# Reading the interface between a minibinder and a transposase

The starting design is a helical minibinder of 70 residues, set against a transposase/invertase of the TIGR01784 family from Desulfonispora thiosulfatigenes DSM 11270. The target sequence may represent a single domain of that protein.

Target: MAGEILEKLSQDEKARAIYQQRRKWYLDKVSSEKYFLSKGREEGIKEGIKEGIKEGIKEGIKEGIKEGELKGKRDIAKKLISLGIEIDKIEEATKLSRAEIEEIANE

Starting design: SMLKELILEVVKELIEDFSPELRELIEKAARKGAETFEDPEKLMEFVALLIFIAMNMGDESERIIEVLAN

Computed backbone of the complex, before any changes:
Amino acid sequence: MAGEILEKLSQDEKARAIYQQRRKWYLDKVSSEKYFLSKGREEGIKEGIKEGIKEGIKEGIKEGIKEGELKGKRDIAKKLISLGIEIDKIEEATKLSRAEIEEIANE
Amino acid sequence: SMLKELILEVVKELIEDFSPELRELIEKAARKGAETFEDPEKLMEFVALLIFIAMNMGDESERIIEVLAN
Repeated sequence: MAGEILEKLSQDEKARAIYQQRRKWYLDKVSSEKYFLSKGREEGIKEGIKEGIKEGIKEGIKEGIKEGELKGKRDIAKKLISLGIEIDKIEEATKLSRAEIEEIANE
Repeated sequence: SMLKELILEVVKELIEDFSPELRELIEKAARKGAETFEDPEKLMEFVALLIFIAMNMGDESERIIEVLAN
């Protein structure tokens, strides 16, 4: 009968819809898990980089103390020169003369 | 760059116990340094110097850092 054929076709369409829904749910779940795992790895790498940066900065501060260039405006000028800071700014920051800064640069 | 941004984040963490005025100056100078230095390692050296100045130059600290921030 036409009604039985239509019901069988409807049951086949329901079965395909259930299959497609389950497949979509599975793919969405895998993508979600993949995203969270990728995010966790990214955050772990970021935190590792930040700890390395923090350690490097702390060591740089400690090395400044140990090098015997601890507290003089000449020592600050020497470091600013090595960083490539412009002479006008070094002069303003340290209040050393331009001639003195040039002398330090040639040491 | 991502490395420079992480350096600036670390600076904020390292100076959180400093006075508000000193923190603002250091952060401003660090951002200026990030614009000035292409090499992140030079930025790290620069911010280490900023913190060293803040800890060791007493009354001169804010003036020196302000010059470097501009």

The binder's first helix lies along a target helix rich in isoleucine, lysine and glycine, from Lys46 to Ile57. Its third helix continues along that surface and also reaches target Ile76, Lys79, Leu80 and Leu83. Its fourth helix and tail sit by target Lys73 and the stretch from Lys89 to Lys95.

All structures and binding outcomes here are computed, and none has been checked by experiment. Each variant edits the binder and is compared with the running best, initially the starting design.

## The first helix and the patch around target Leu83

Does the variant with aspartate in place of Glu13 outperform the running best at binding?

Prediction: No, they perform alike. On the first helix, Glu13 forms salt bridges with target Lys50 and Lys54, while the shorter aspartate holds no lasting contact. Salt bridges to target Lys73 and Lys79 also disappear, which suggests that these charge pairs contribute little.

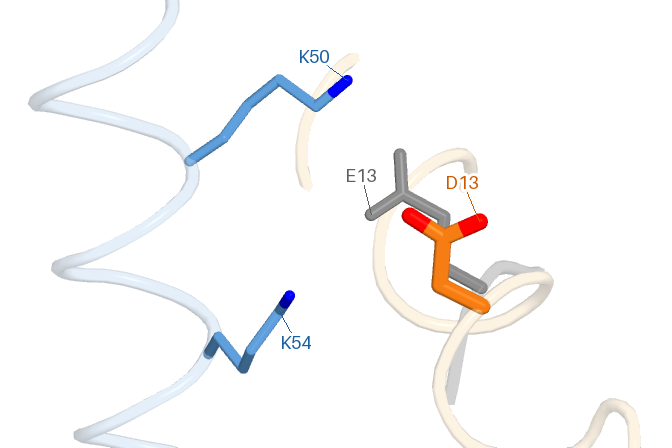
Aspartate in place of Glu13 near target Lys50 and Lys54, with the old side chain gray, the new one orange and target residues blue. Each close-up shows one of several predicted models, with close polar atoms joined by dashes; some don't hold up in repeat predictions, and the text doesn't count them.

Will methionine in place of Leu6 let the binder engage the target more strongly?

Prediction: No, about as strongly. Early in the first helix, either side chain rests against target Lys46, Ile49 and Lys50. One medium-sized hydrophobic residue seems able to stand in for the other.

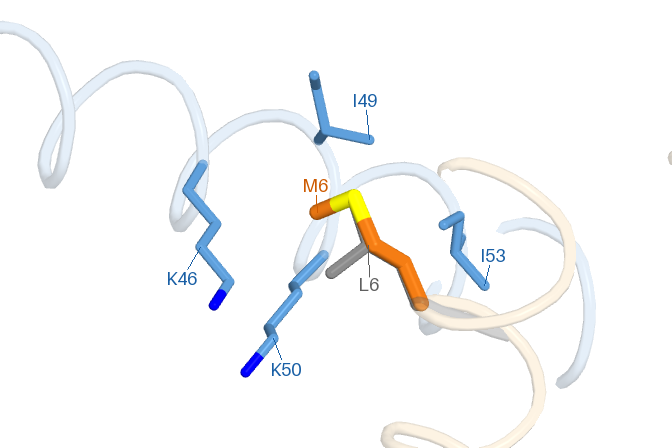
Methionine in place of Leu6, with target Lys46, Ile49, Lys50 and Ile53.

How would binding shift with tyrosine in place of Phe37 and leucine in place of Ile51?

Prediction: It would probably not shift. The loop residue Phe37 lies against target Leu83 and Ile85. Tyrosine keeps Leu83 and hydrogen-bonds to its backbone, but gives up Ile85. On the third helix, leucine meets target Ile61 as isoleucine does.

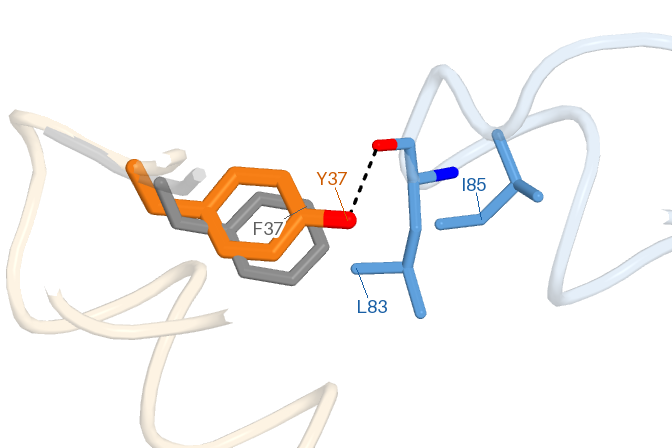
Tyrosine in place of Phe37, beside target Leu83 and Ile85.

Does the variant with leucine in place of Phe46 lose or gain affinity?

Prediction: Neither gain nor loss. Both versions of this third-helix residue touch target Leu83, so the contact apparently needs no aromatic ring. The starting design remains the running best.

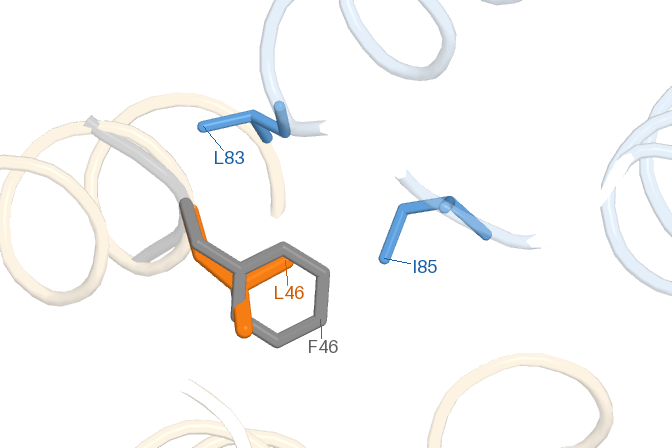
Leucine in place of Phe46, near target Leu83 and Ile85.

## The central helix and its flanks

How does isoleucine in place of Ala48 affect the binder?

Prediction: It probably outperforms the running best, and the edit is carried forward. On the third helix, Ala48 faces target Ile57 and Gly60. Isoleucine meets Ile53, Gly56 and Ile57 in a shifted pose that moves binder Leu6 toward target Glu42 and Ile45. Glycines leave hollows on a helix, and the larger side chain plausibly fills one better.

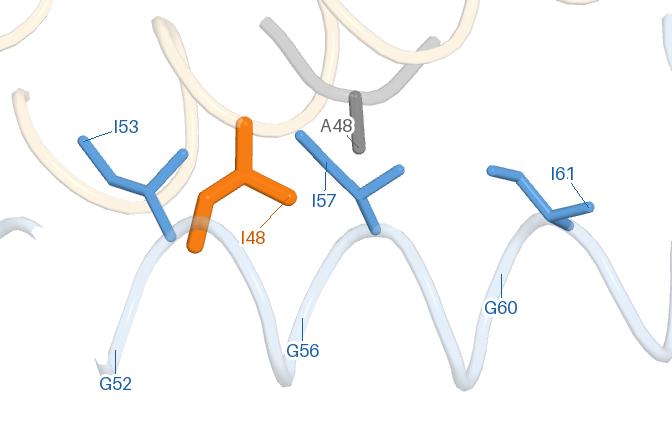
Isoleucine in place of Ala48, with target Ile53, Gly56, Ile57 and Gly60.

Does the variant with tryptophan in place of Arg63 and arginine in place of Asn70 outperform the running best?

Prediction: Yes, it does, and both edits are kept. On the fourth helix, Arg63 sits near the like charges of target Lys73 and Lys95. Tryptophan removes that repulsion, still leans on Lys95, and keeps a hydrogen bond to the backbone of target Glu92, though not Ala93. At the tail, Arg70 retains the backbone hydrogen bond to target Lys89 and adds a salt bridge with Glu92. The pose also shifts, restoring the first helix's original contacts. Either edit could account for the gain.

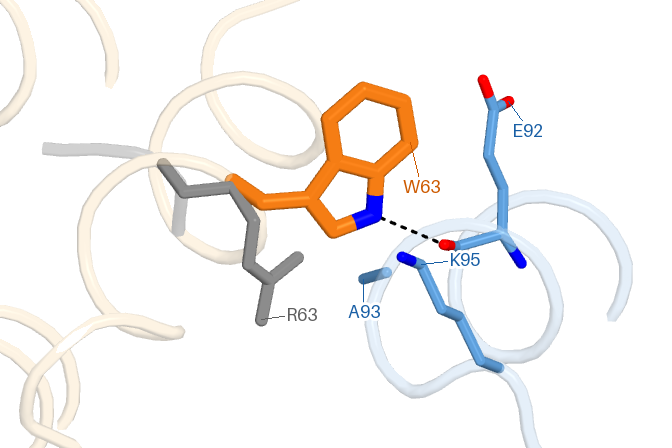
Tryptophan in place of Arg63, beside target Glu92, Ala93 and Lys95.

Will tyrosine in place of Phe52, with arginine in place of Trp63, let the binder engage more strongly?

Prediction: No, less strongly. On the third helix, Phe52 covers target Gly64, Ile65 and Leu70, and the more polar tyrosine loses Leu70. Arginine puts a positive charge back near target Lys73 and Lys95. Both are plausible costs, and this variant cannot separate them.

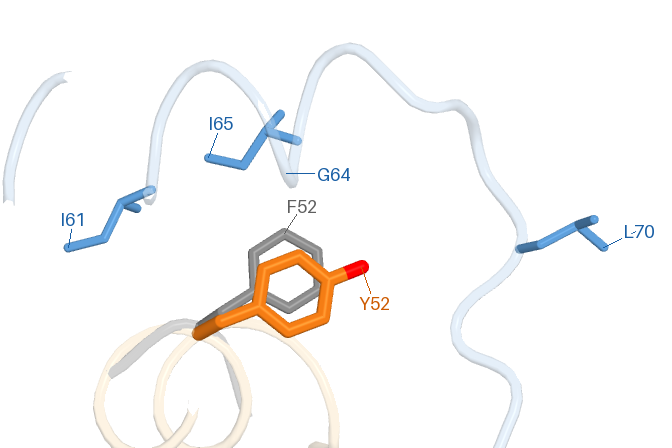
Tyrosine in place of Phe52, with target Ile61, Gly64, Ile65 and Leu70.

How would binding change if the binder took on glutamine in place of Glu13 and alanine in place of Ile51?

Prediction: It would probably stay the same. Neutral glutamine gives up the salt bridges and only grazes target Lys50 and Lys54, while alanine still reaches target Ile61. Neither the charge nor the bulk removed here appears essential.

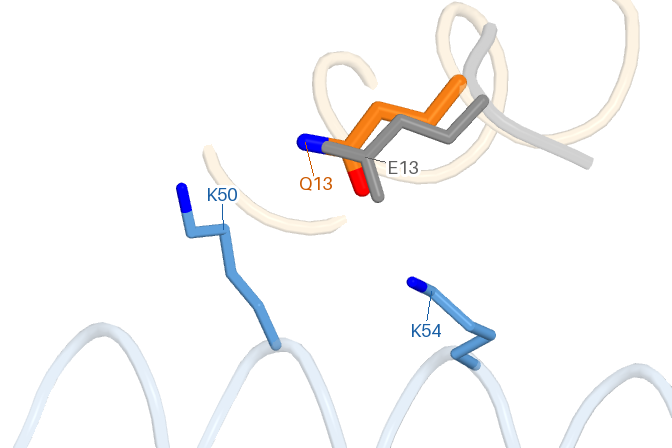
Glutamine in place of Glu13, near target Lys50 and Lys54.

Is affinity lost or gained with serine in place of Arg70?

Prediction: Neither, and arginine stays. Serine loses the salt bridge with target Glu92 but preserves the backbone hydrogen bond to Lys89. This hints that binder Trp63 matters more in the earlier paired gain, although that edit is not tested alone.

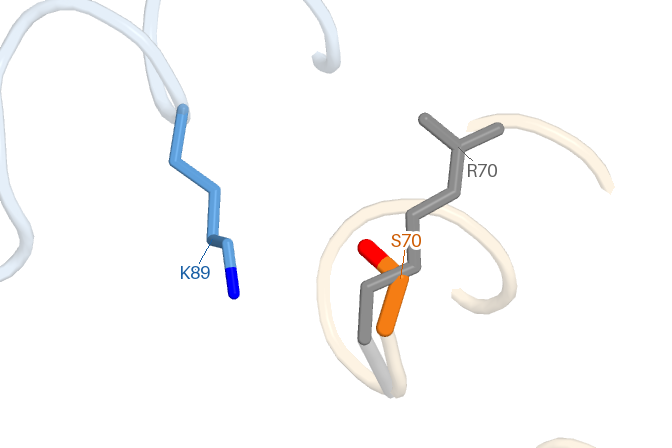
Serine in place of Arg70 beside target Lys89, with the old binder overlaid on the new pose.

How does a binder with lysine in place of both Leu14 and Glu45 compare with the running best?

Prediction: It probably underperforms. On the first helix, Leu14 rests against target Lys54 and Ile57, whereas lysine merely brushes Ile57 and Ile61. On the third, Glu45 pairs with target Lys79 and touches Leu83, and lysine loses the pairing and most of that touch. Poorer packing or added positive charge on a lysine-rich surface could be responsible, at either position.

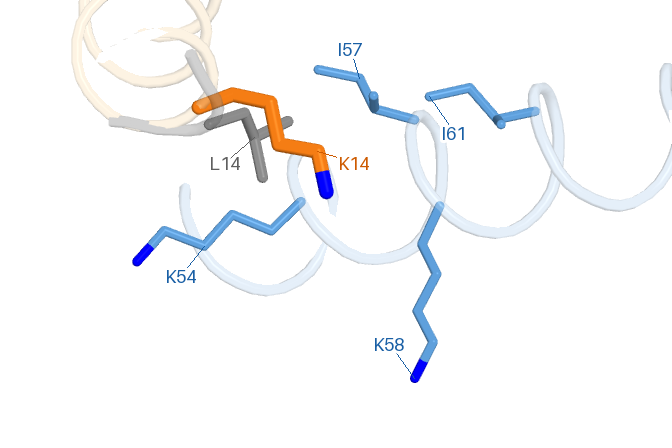
Lysine in place of Leu14, with target Lys54, Ile57, Lys58 and Ile61.

## The binding face of the third helix

Does the variant with leucine in place of both Ile48 and Val67 outperform the running best?

Prediction: No, it underperforms by a wide margin. In the running best, Ile48 now contacts target Ile57, Gly60 and Ile61, and Val67 on the fourth helix contacts target Glu92 and Ala93. The leucines keep these partners, so direct contacts do not explain the drop. Nearby, binder Met44 loses target Gly56, binder Val47 loses target Ile57, and binder Trp63 loses its hydrogen bond. Leucine's different shape may disturb its neighbours at either site.

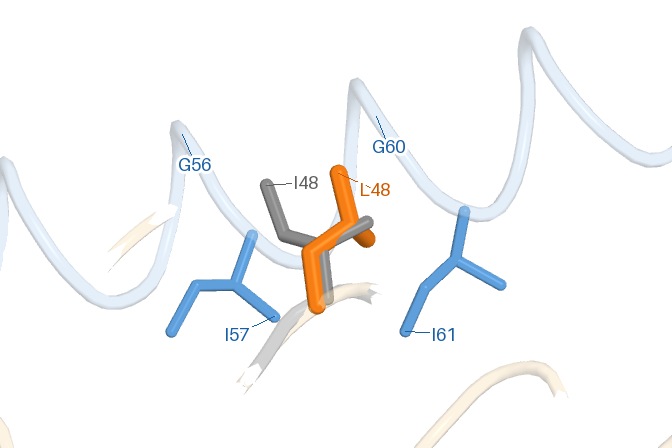
Leucine in place of Ile48, with target Gly56, Ile57, Gly60 and Ile61.

Will glutamine in place of Glu45 make the binder hold the target more strongly?

Prediction: No, about as strongly. Glutamine stays against target Leu83 without the salt bridge to Lys79. Losing that bridge is therefore unlikely, by itself, to explain the double-lysine result.

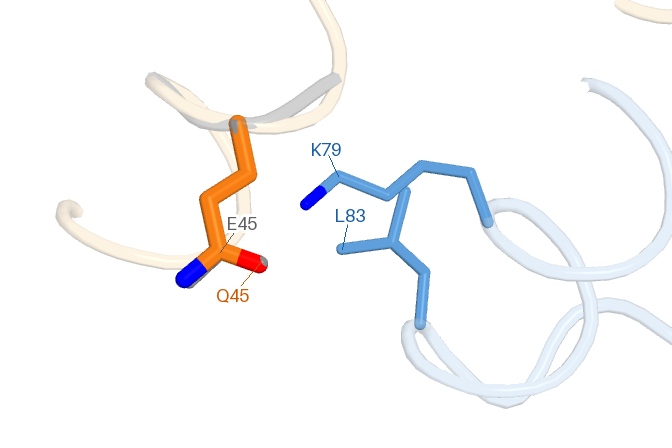
Glutamine in place of Glu45, beside target Lys79 and Leu83.

How would binding shift with valine in place of Phe52?

Prediction: It would probably strengthen, and this becomes the running best. Valine keeps target Gly64 and Leu70 and trades Ile65 for Ile61. Binder Leu6, Val10 and Leu14 newly reach target Ile53, Ile57 and Lys58, respectively, though binder Leu14 and Met44 give up other contacts. A compact hydrophobic residue may let the helices settle together better than a ring does.

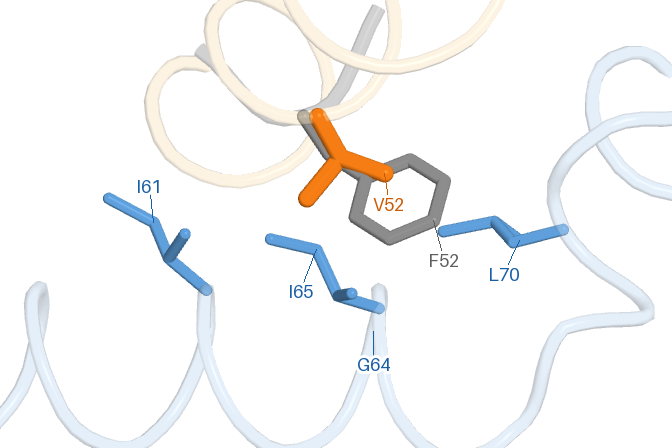
Valine in place of Phe52, with target Ile61, Gly64, Ile65 and Leu70.

Does the binder lose or gain affinity with glycine in place of Leu49?

Prediction: It loses a great deal. Leu49 nestles against target Lys79 and Leu80. The glycine variant cannot be placed reliably on the target, so its contacts are unknown. Removing the side chain probably leaves a gap, and glycine may also loosen the helix.

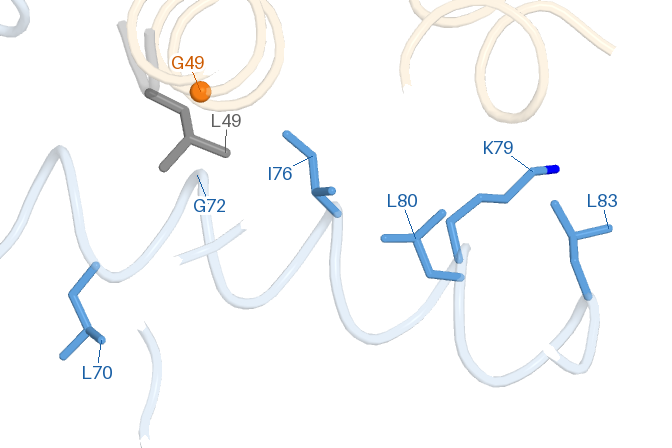
Glycine in place of Leu49, with target Ile76, Lys79, Leu80 and Leu83.

## The rim and the hydrophobic middle

What does lysine in place of Leu6 do to the binder?

Prediction: It probably underperforms the running best. Leucine lies against target Lys46, Ile49, Lys50 and Ile53, while lysine only skims Glu42, Ile45 and Ile49. The pose shifts, and binder Glu9 loses its salt bridge with target Lys50. A positive charge seems ill suited to a hydrophobic patch bordered by lysines.

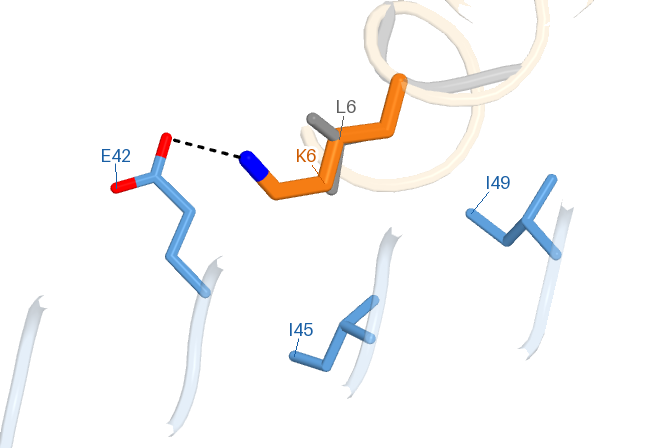
Lysine in place of Leu6 near target Glu42, Ile45 and Ile49, with the old binder overlaid on the new pose.

Does the variant with tyrosine in place of Arg70 bind better than the running best?

Prediction: No, it underperforms. Tyrosine keeps the backbone hydrogen bond to target Lys89 and loses the salt bridge with Glu92. Serine does the same without penalty, so the contacts leave this result unexplained. The bulky ring may fit the tail position poorly.

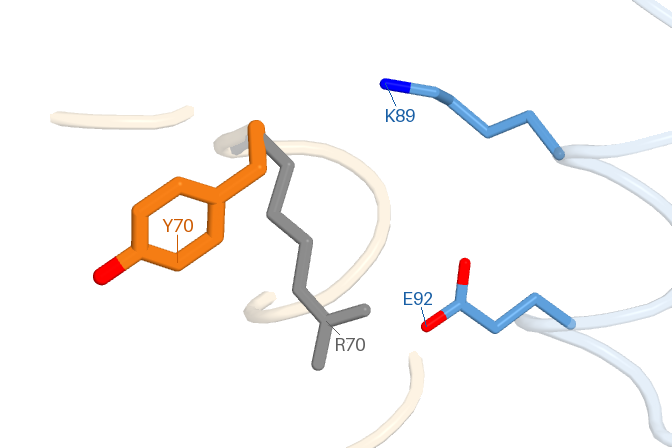
Tyrosine in place of Arg70, beside target Lys89 and Glu92.

Will isoleucine in place of Val47 let the binder engage the target more strongly?

Prediction: No, about as strongly, so valine stays. Either residue touches target Ile57 from the third helix, and the extra carbon finds no new partner.

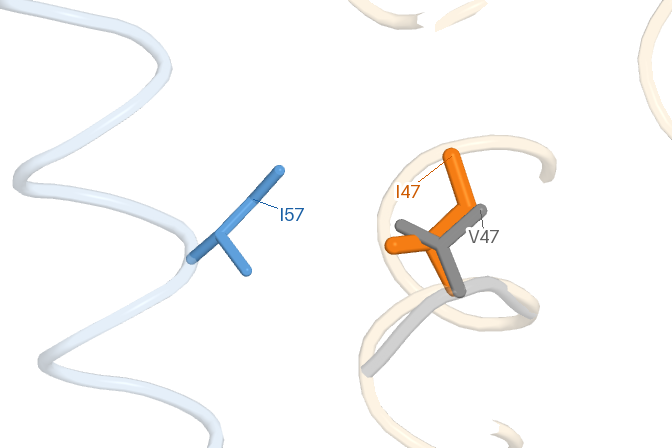
Isoleucine in place of Val47, beside target Ile57.

How would binding respond to tyrosine in place of Leu6 and alanine in place of Leu49?

Prediction: It would likely weaken. In a shifted pose, tyrosine keeps target Lys46 but leaves Ile49, Lys50 and Ile53 for Glu42 and Ile45. Alanine loses target Leu80 and scarcely reaches Lys79. Both changes echo earlier losses at these positions, and neither can be singled out.

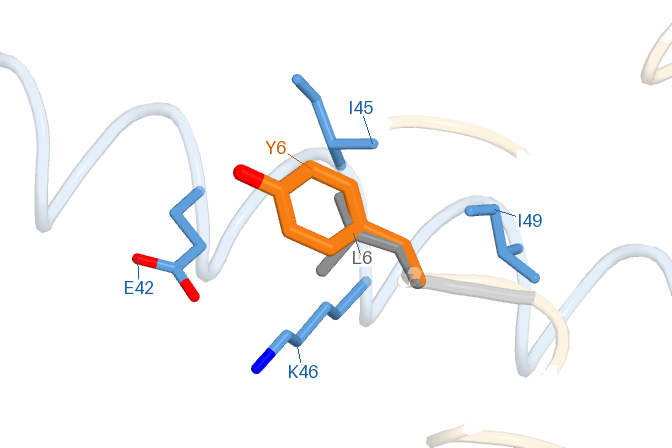
Tyrosine in place of Leu6 near target Glu42, Ile45, Lys46 and Ile49, with the old binder overlaid on the new pose.

## The whole interface

The overall best design has isoleucine in place of Ala48, valine in place of Phe52, tryptophan in place of Arg63 and arginine in place of Asn70. It is predicted to bind far better than the starting design, and its interface is modelled with confidence.

Final design: SMLKELILEVVKELIEDFSPELRELIEKAARKGAETFEDPEKLMEFVILLIVIAMNMGDESEWIIEVLAR

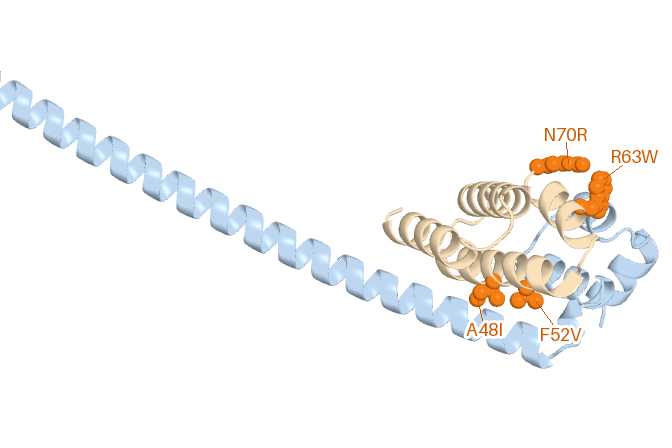
The final complex, with the target pale blue, the binder pale orange and the side chains that differ from the start as orange spheres.

The predictions favor a closely fitted hydrophobic face on the binder's third helix: isoleucine at 48 and compact valine at 52 against the target's glycines and isoleucines, and leucine at 49 against target Lys79 and Leu80. On the first helix they favor leucine or methionine at 6 and, less certainly, leucine at 14. On the fourth they favor tryptophan at 63 and valine at 67, though that evidence comes from paired edits. Position 70 accepts arginine or serine.

Salt bridges from binder positions 13, 45 and 70 appear dispensable, and conservative edits at 37, 46, 47 and 51 make little predicted difference. The predictions argue against stripping the side chain from 49, placing lysine at 6 or putting tyrosine at 70. They also disfavor paired leucines at 48 and 67, and suggest caution with any added positive charge that faces this target's many lysines.